Editing a minibinder against an Edaphobacter Aha1-domain protein

The target, an Activator of Hsp90 ATPase homologue 1/2-like C-terminal domain-containing protein from Edaphobacter: MAAVVEQAEGKGLKLELTRVIKASRERVFDVWTRPEFVRQWFGGEVRPCSRAEADPRAGGTYLFEMTGTTGGSGTDVSTSRVTGRYVTVNPFDLLVFTWCGDWNPTEESLVTVALRDVDGGTEIKLTQERFATEASRDAHRNGWTGPLDKLVRFAETK

The starting binder, 74 residues long: MSEIDRKVEEVRPYAPMIFAMGGSRELREALVELLRAYEEYKAARRAGSPEEEEKLRRVVEAYRRFREELEKYE

Computed backbone of the complex, before any changes:
Amino acid sequence: MAAVVEQAEGKGLKLELTRVIKASRERVFDVWTRPEFVRQWFGGEVRPCSRAEADPRAGGTYLFEMTGTTGGSGTDVSTSRVTGRYVTVNPFDLLVFTWCGDWNPTEESLVTVALRDVDGGTEIKLTQERFATEASRDAHRNGWTGPLDKLVRFAETK
Amino acid sequence: MSEIDRKVEEVRPYAPMIFAMGGSRELREALVELLRAYEEYKAARRAGSPEEEEKLRRVVEAYRRFREELEKYE
Repeated sequence: MAAVVEQAEGKGLKLELTRVIKASRERVFDVWTRPEFVRQWFGGEVRPCSRAEADPRAGGTYLFEMTGTTGGSGTDVSTSRVTGRYVTVNPFDLLVFTWCGDWNPTEESLVTVALRDVDGGTEIKLTQERFATEASRDAHRNGWTGPLDKLVRFAETK
Repeated sequence: MSEIDRKVEEVRPYAPMIFAMGGSRELREALVELLRAYEEYKAARRAGSPEEEEKLRRVVEAYRRFREELEKYE
């Protein structure tokens, strides 16, 4: 049985994560769309963002790279790349883009970042769907946790 | 292919993403241990080593710990 086996049975695979950020929707939207800001939060502790390029408009493309080690005893440096295309760019409330990581180049998922005003700031709701496998969905759900926490801190401190 | 082989091989393609975007240090360490244990198990299996059963038990335990860390979110 191949590693990529079962495709969507029924409802399709998706994840949803929510954060409340003590910043305006305009600030939060800029943090997601301006490459110089993306470089501050995208990626993990041991593989921070090393390159960010974005043309944030419908049909525009983006490329983010994360470079570093594994954080353990290994010293090898590796780069991971995410690429995609913006589907919807509605300042300051909705961003939709495709997502393809170079670790699984045949899987294209869809990310939706929805922003709304709430008491004390902005609620961000991130959903991602069209995963090929539960393993991918689970890995991405966990993987977003660190970068989103960095994003919150960055957006709140400017 | 055994059940444990299938379980570990489903995770392996996503190891770069887990290291890249990160979860906790605990998750990354659990993943490193799982992959190392799995390689040692496969080597023992190929060699017919008397240690094969113990190496398999280490893979099973490493997988359980990895799943526990992976499922921590929010």

The site on the target combined a helical stretch, A135 to P147, with loops carrying G44 to R47, T70, W103 and N104, and a strand bearing M66. The binder presented Y14 and its second helix, with support from the third and fourth. All structures and binding effects here were computed, and none was measured. Each candidate was made from the incumbent, the best design up to that point.

When M17→F + R67→M was introduced, the predicted complex was weaker. In helix 2, phenylalanine kept methionine's contacts with target W103, A139 and H140 and also reached G143. In helix 4, M67 lost arginine's salt bridge to target D138. That lost charge pair was a plausible cost, though the ring may also have fitted poorly.

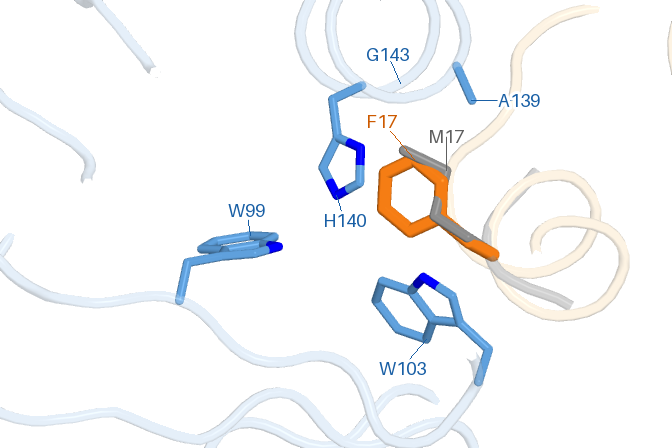
M17→F near target W103, A139 and H140, with the old side chain gray, the new one orange and target residues blue. Dashes in these pictures mark polar contacts in a single prediction; only those that persist from model to model count as bonds in the text.

Seemingly, the F19→R + R28→F variant had lower predicted affinity than the incumbent. F28, in helix 3, traded a salt bridge with target E45 for packing along T69 to G71. R19 replaced packing on target R47 and T70 with a backbone hydrogen bond to R47, a residue of like charge. The pose shifted, and binder Y14 lost hold of target W103 and N104.

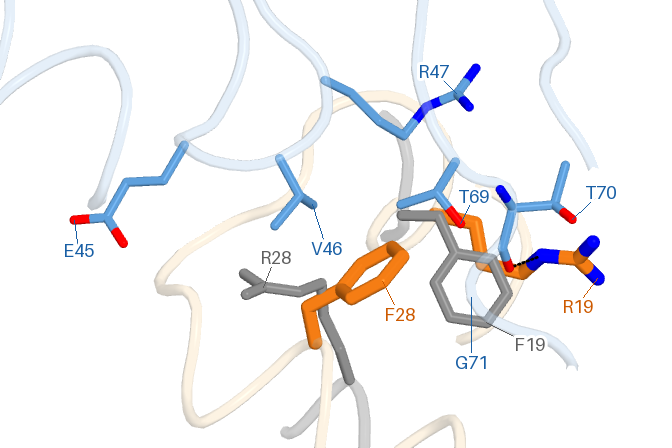
F19→R and R28→F with target E45, V46, R47 and T70.

It seemed that M17→L + G23→A bound more strongly than the incumbent in the model, and both edits were kept. Leucine preserved the packing on target W103, A139 and H140. In the loop after helix 2, glycine had only brushed target N142, whereas alanine made a backbone hydrogen bond to it. Both replacements are less flexible, which may have helped, but their contributions were not separated.

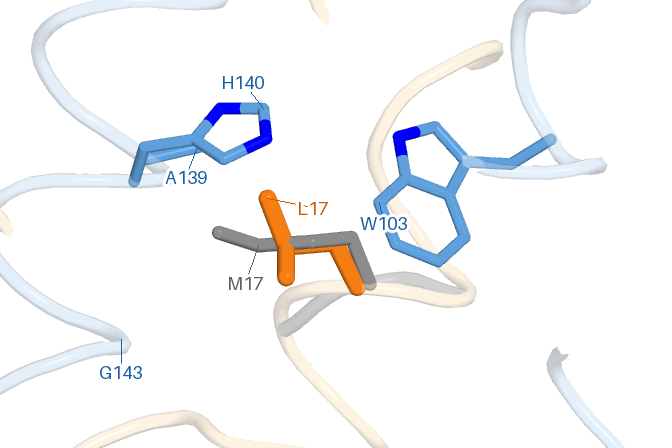
M17→L beside target W103, A139, H140 and G143.

With L17→A + K72→R, predicted binding came out much weaker. Alanine still touched target W103 but could not reach A139 or H140, and binder M21 lost target M66 and P147. Position 72 only grazed target N142 with either side chain, so the underfilled space at 17 was the likelier cause.

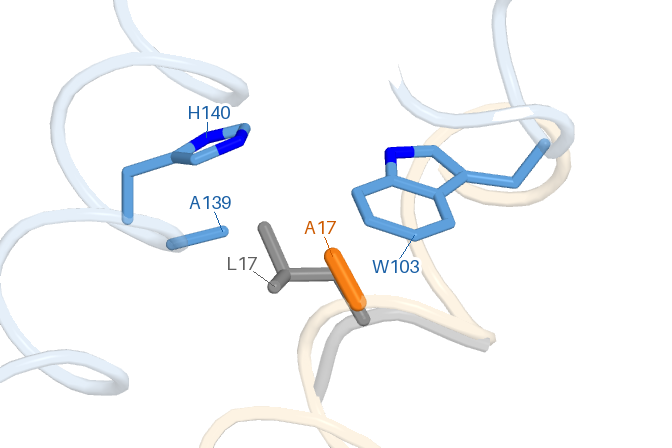
L17→A with target W103, A139 and H140.

The short version for E10→A + E74→R: better predicted binding, and a new incumbent. Position 10, in helix 1, stayed marginal to target A135. The terminal residue gave up a backbone hydrogen bond to target R19 and packed on R141, despite the positive charges of R141 and nearby R137. These contacts did not readily explain the gain.

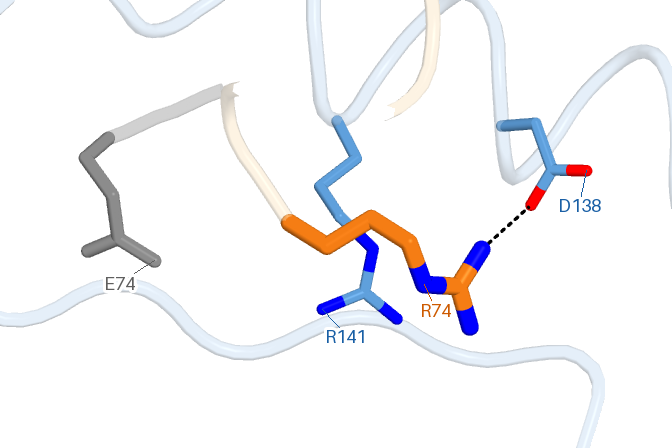
E74→R near target D138 and R141, with the old binder laid onto the new pose.

When V32→T + R74→A was introduced, the modelled complex was about as tight as before, and the incumbent stayed. T32, in helix 3, just reached target G72. A74 shed both the packing on target R141 and the charge repulsion, merely skimming T145 and D149. The arginine therefore looked dispensable.

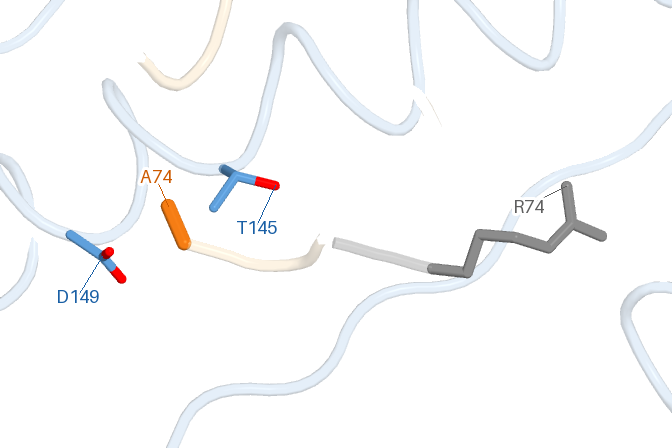
R74→A near target T145 and D149, with the old binder laid onto the new pose.

The F19→L + A20→S variant's predicted affinity was far below the incumbent's. L19 packed on target T70, where phenylalanine had by now only grazed V46 and R47. S20 kept alanine's backbone hydrogen bond to target G44 and its packing on R47 and M66, adding a hydrogen bond to R47. However, the binder's A23 bond to target N142 and R28 bridge to E45 both disappeared, so a local gain apparently came with poorer seating overall.

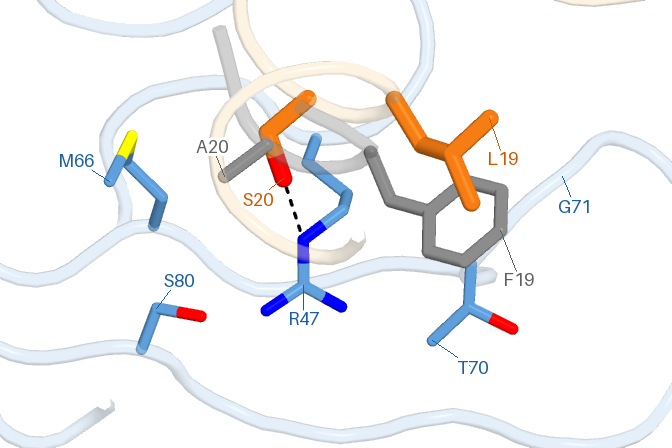
F19→L and A20→S with target R47, M66 and T70.

It appeared that P13→R + Y73→T bound less strongly than the incumbent in the model. R13, in the loop before helix 2, packed and hydrogen-bonded with target N104, where proline had only brushed W103. Near the binder's C-terminus, T73 rested on target N142 instead of tyrosine's T145, and binder L70 came off target D138. Losing either proline's rigidity or tyrosine's reach could have outweighed the new bond.

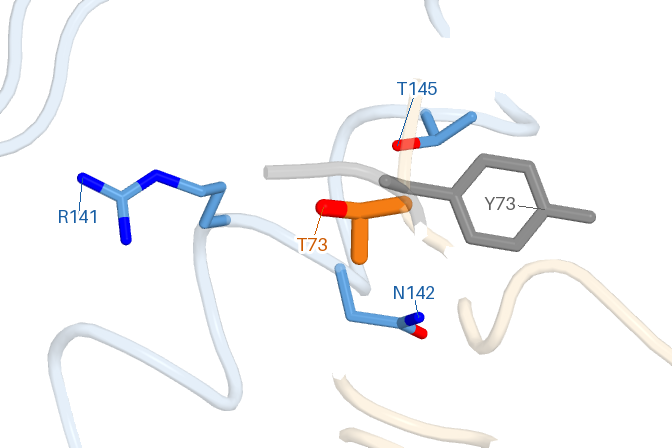
Y73→T with target R141, N142 and T145.

With P16→M + Y73→Q, computed binding came out far weaker. Proline, early in helix 2, had lain against target W103, while methionine went to T70 instead. Glutamine left target T145 and scarcely reached R141. Binder A20, M21 and A23 also lost contacts, suggesting a disturbance across the interface that could have come from either edit.

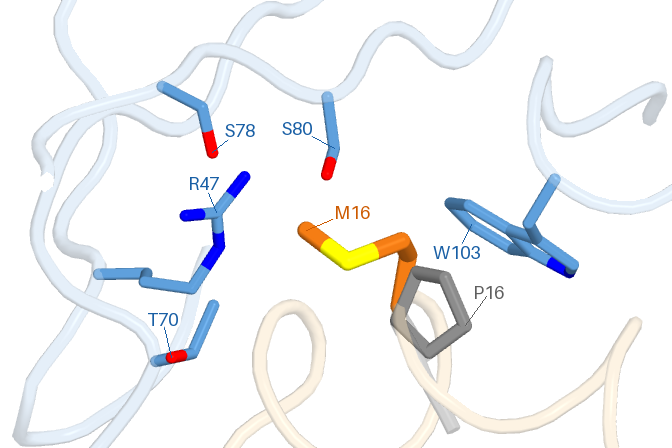
P16→M near target R47, T70 and W103.

The short version for F19→E: likely no change in predicted binding, so it was not kept. Glutamate turned a glancing contact with target V46 and R47 into a salt bridge with R47. The cost of stripping water from the charges may have cancelled the attraction.

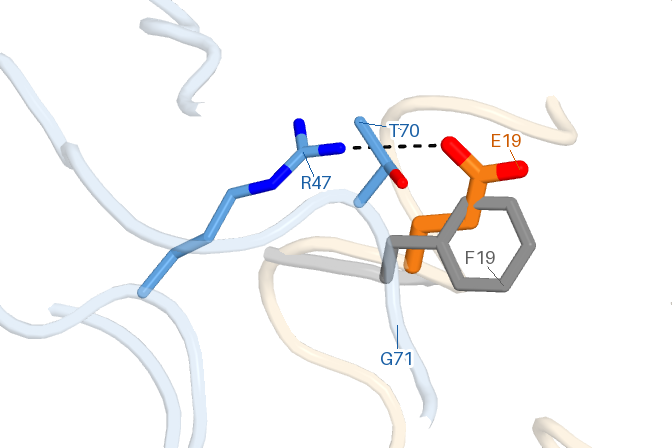
F19→E with target R47, T70 and G71.

When L27→A + L70→V was introduced, the predicted complex was much weaker. Position 27, in helix 3, remained at the edge of target N142. In helix 4, L70 had packed on target D138 and N142, with a backbone hydrogen bond to the latter, but valine retained only D138. Its shorter side chain, branched close to the backbone, probably fitted this spot poorly.

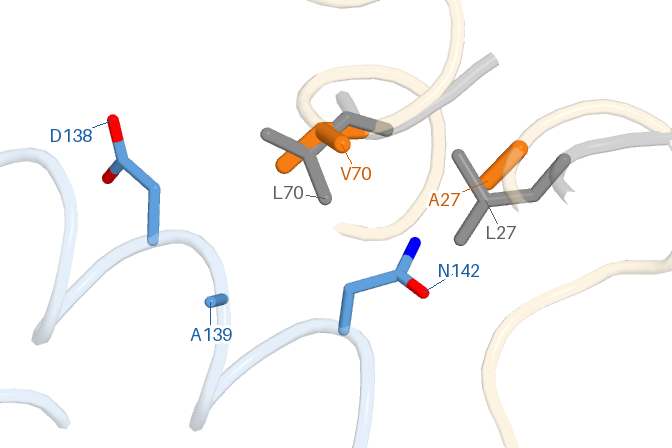
L27→A and L70→V with target D138, A139 and N142.

Seemingly, A10→L + L70→V also had far lower predicted affinity than the incumbent. L10 did no more than alanine against target A135. V70 again let go of target N142, and this time binder A23 lost its bond there too. Large losses with different partner edits pointed toward the valine, although it was never tried alone.

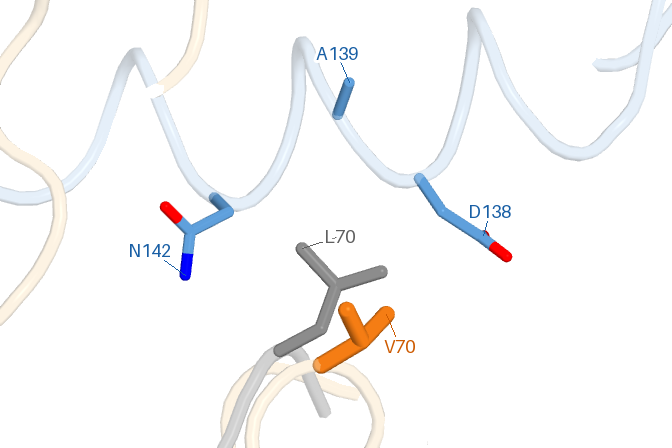
L70→V with target D138, A139 and N142.

In the model, F19→L + Y73→N seemed to bind much less strongly than the incumbent. Leucine, like phenylalanine, only skimmed target V46 and R47. Asparagine abandoned target T145 without finding another steady partner, and the A23 bond to target N142 went as well. Both this leucine and the removal of Y73 had featured in earlier losses, so either could have been responsible.

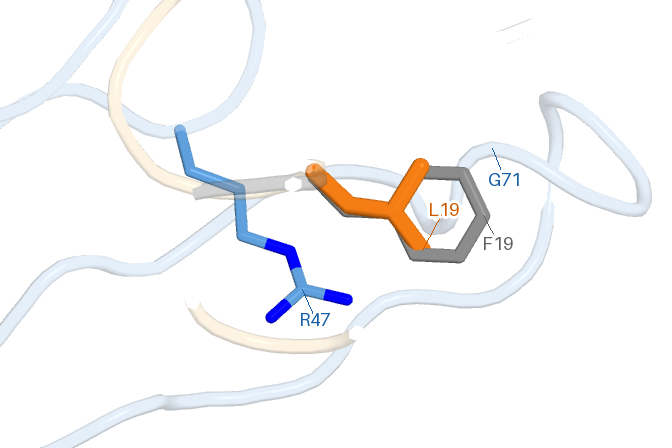
F19→L beside target R47 and G71.

With F19→E + L27→V, predicted binding came out stronger, and the pair was carried forward. E19 again bridged to target R47, while V27 stayed peripheral to N142. Binder M21 gained packing on target G43, and A23 on N142. Since the glutamate alone had been neutral, the gain presumably depended on valine, by itself or in combination, perhaps through a subtle reseating of the helices.

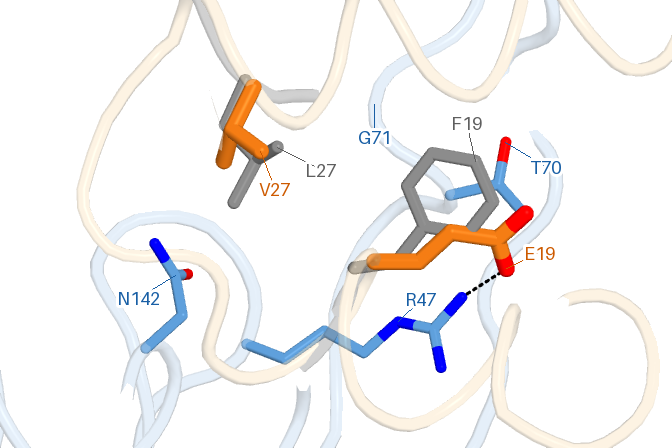
F19→E and L27→V with target R47, T70 and N142.

The short version for F66→Y: better predicted binding, and another new incumbent. Neither ring at this helix 4 position made steady contact with the target. Elsewhere, binder Y14 lost its hydrogen bond to target T133 and packed on E107, while binder I18 reached target N142. The added hydroxyl presumably acted indirectly, through the binder's own packing.

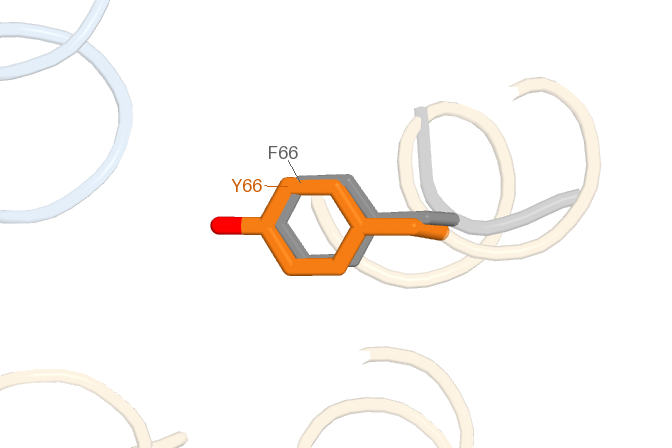
F66→Y, with no target residue close enough to be drawn.

When R36→E + E52→V was introduced, the predicted complex was essentially no different, and the incumbent stood. These positions, in helices 3 and 4, had no steady target contact before or after, which probably explains why even a charge reversal was tolerated.

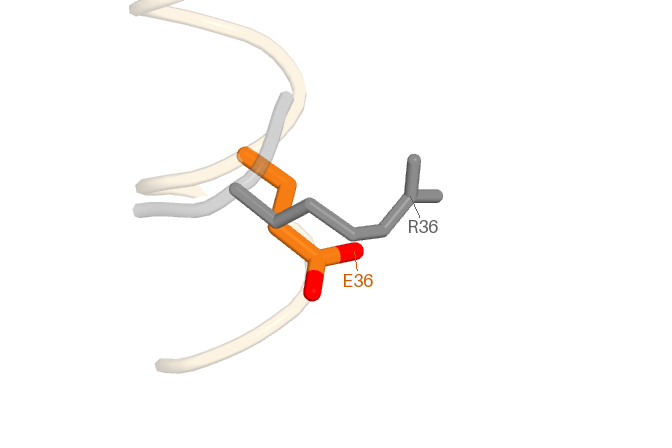
R36→E, with no target residue close enough to be drawn.

The best design carried E10→A + M17→L + F19→E + G23→A + L27→V + F66→Y + E74→R. It was predicted to bind far better than the start, with a confidently modelled interface.

Its sequence: MSEIDRKVEAVRPYAPLIEAMGASREVREALVELLRAYEEYKAARRAGSPEEEEKLRRVVEAYRRYREELEKYR

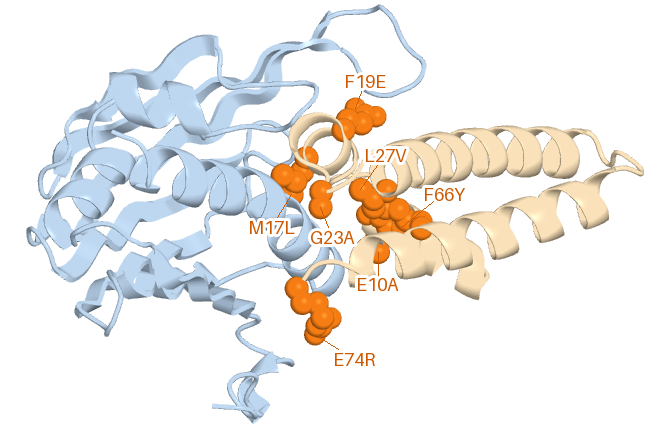
The whole final complex, target pale blue and binder pale orange, with side chains that differ from the start as orange spheres.

The predictions favored a largely hydrophobic center, with binder Y14, P16 and L17 around target W103, I18 against A139, and M21 against M66, G143 and P147. Position 17 did best with a medium aliphatic side chain, and position 20 with alanine, its backbone bonded to target G44. On the target's helix, the favored arrangement had binder A23 and L70 holding N142, and the large ring of Y73 on T145. Around this center, binder R28, R67 and E19 paired with target E45, D138 and R47, though the last bridge brought no predicted gain alone. Behind the contact surface, Y66 was favored, as was V27 alongside E19.

The predictions argued against shrinking the side chains at 17, 70 or 73, placing leucine or arginine at 19, removing the prolines at 13 and 16, and replacing the arginines at 28 and 67. Those warnings all came from paired edits, so they apply less firmly to any one residue. Throughout, an added contact was a poor bargain when existing ones were lost with it.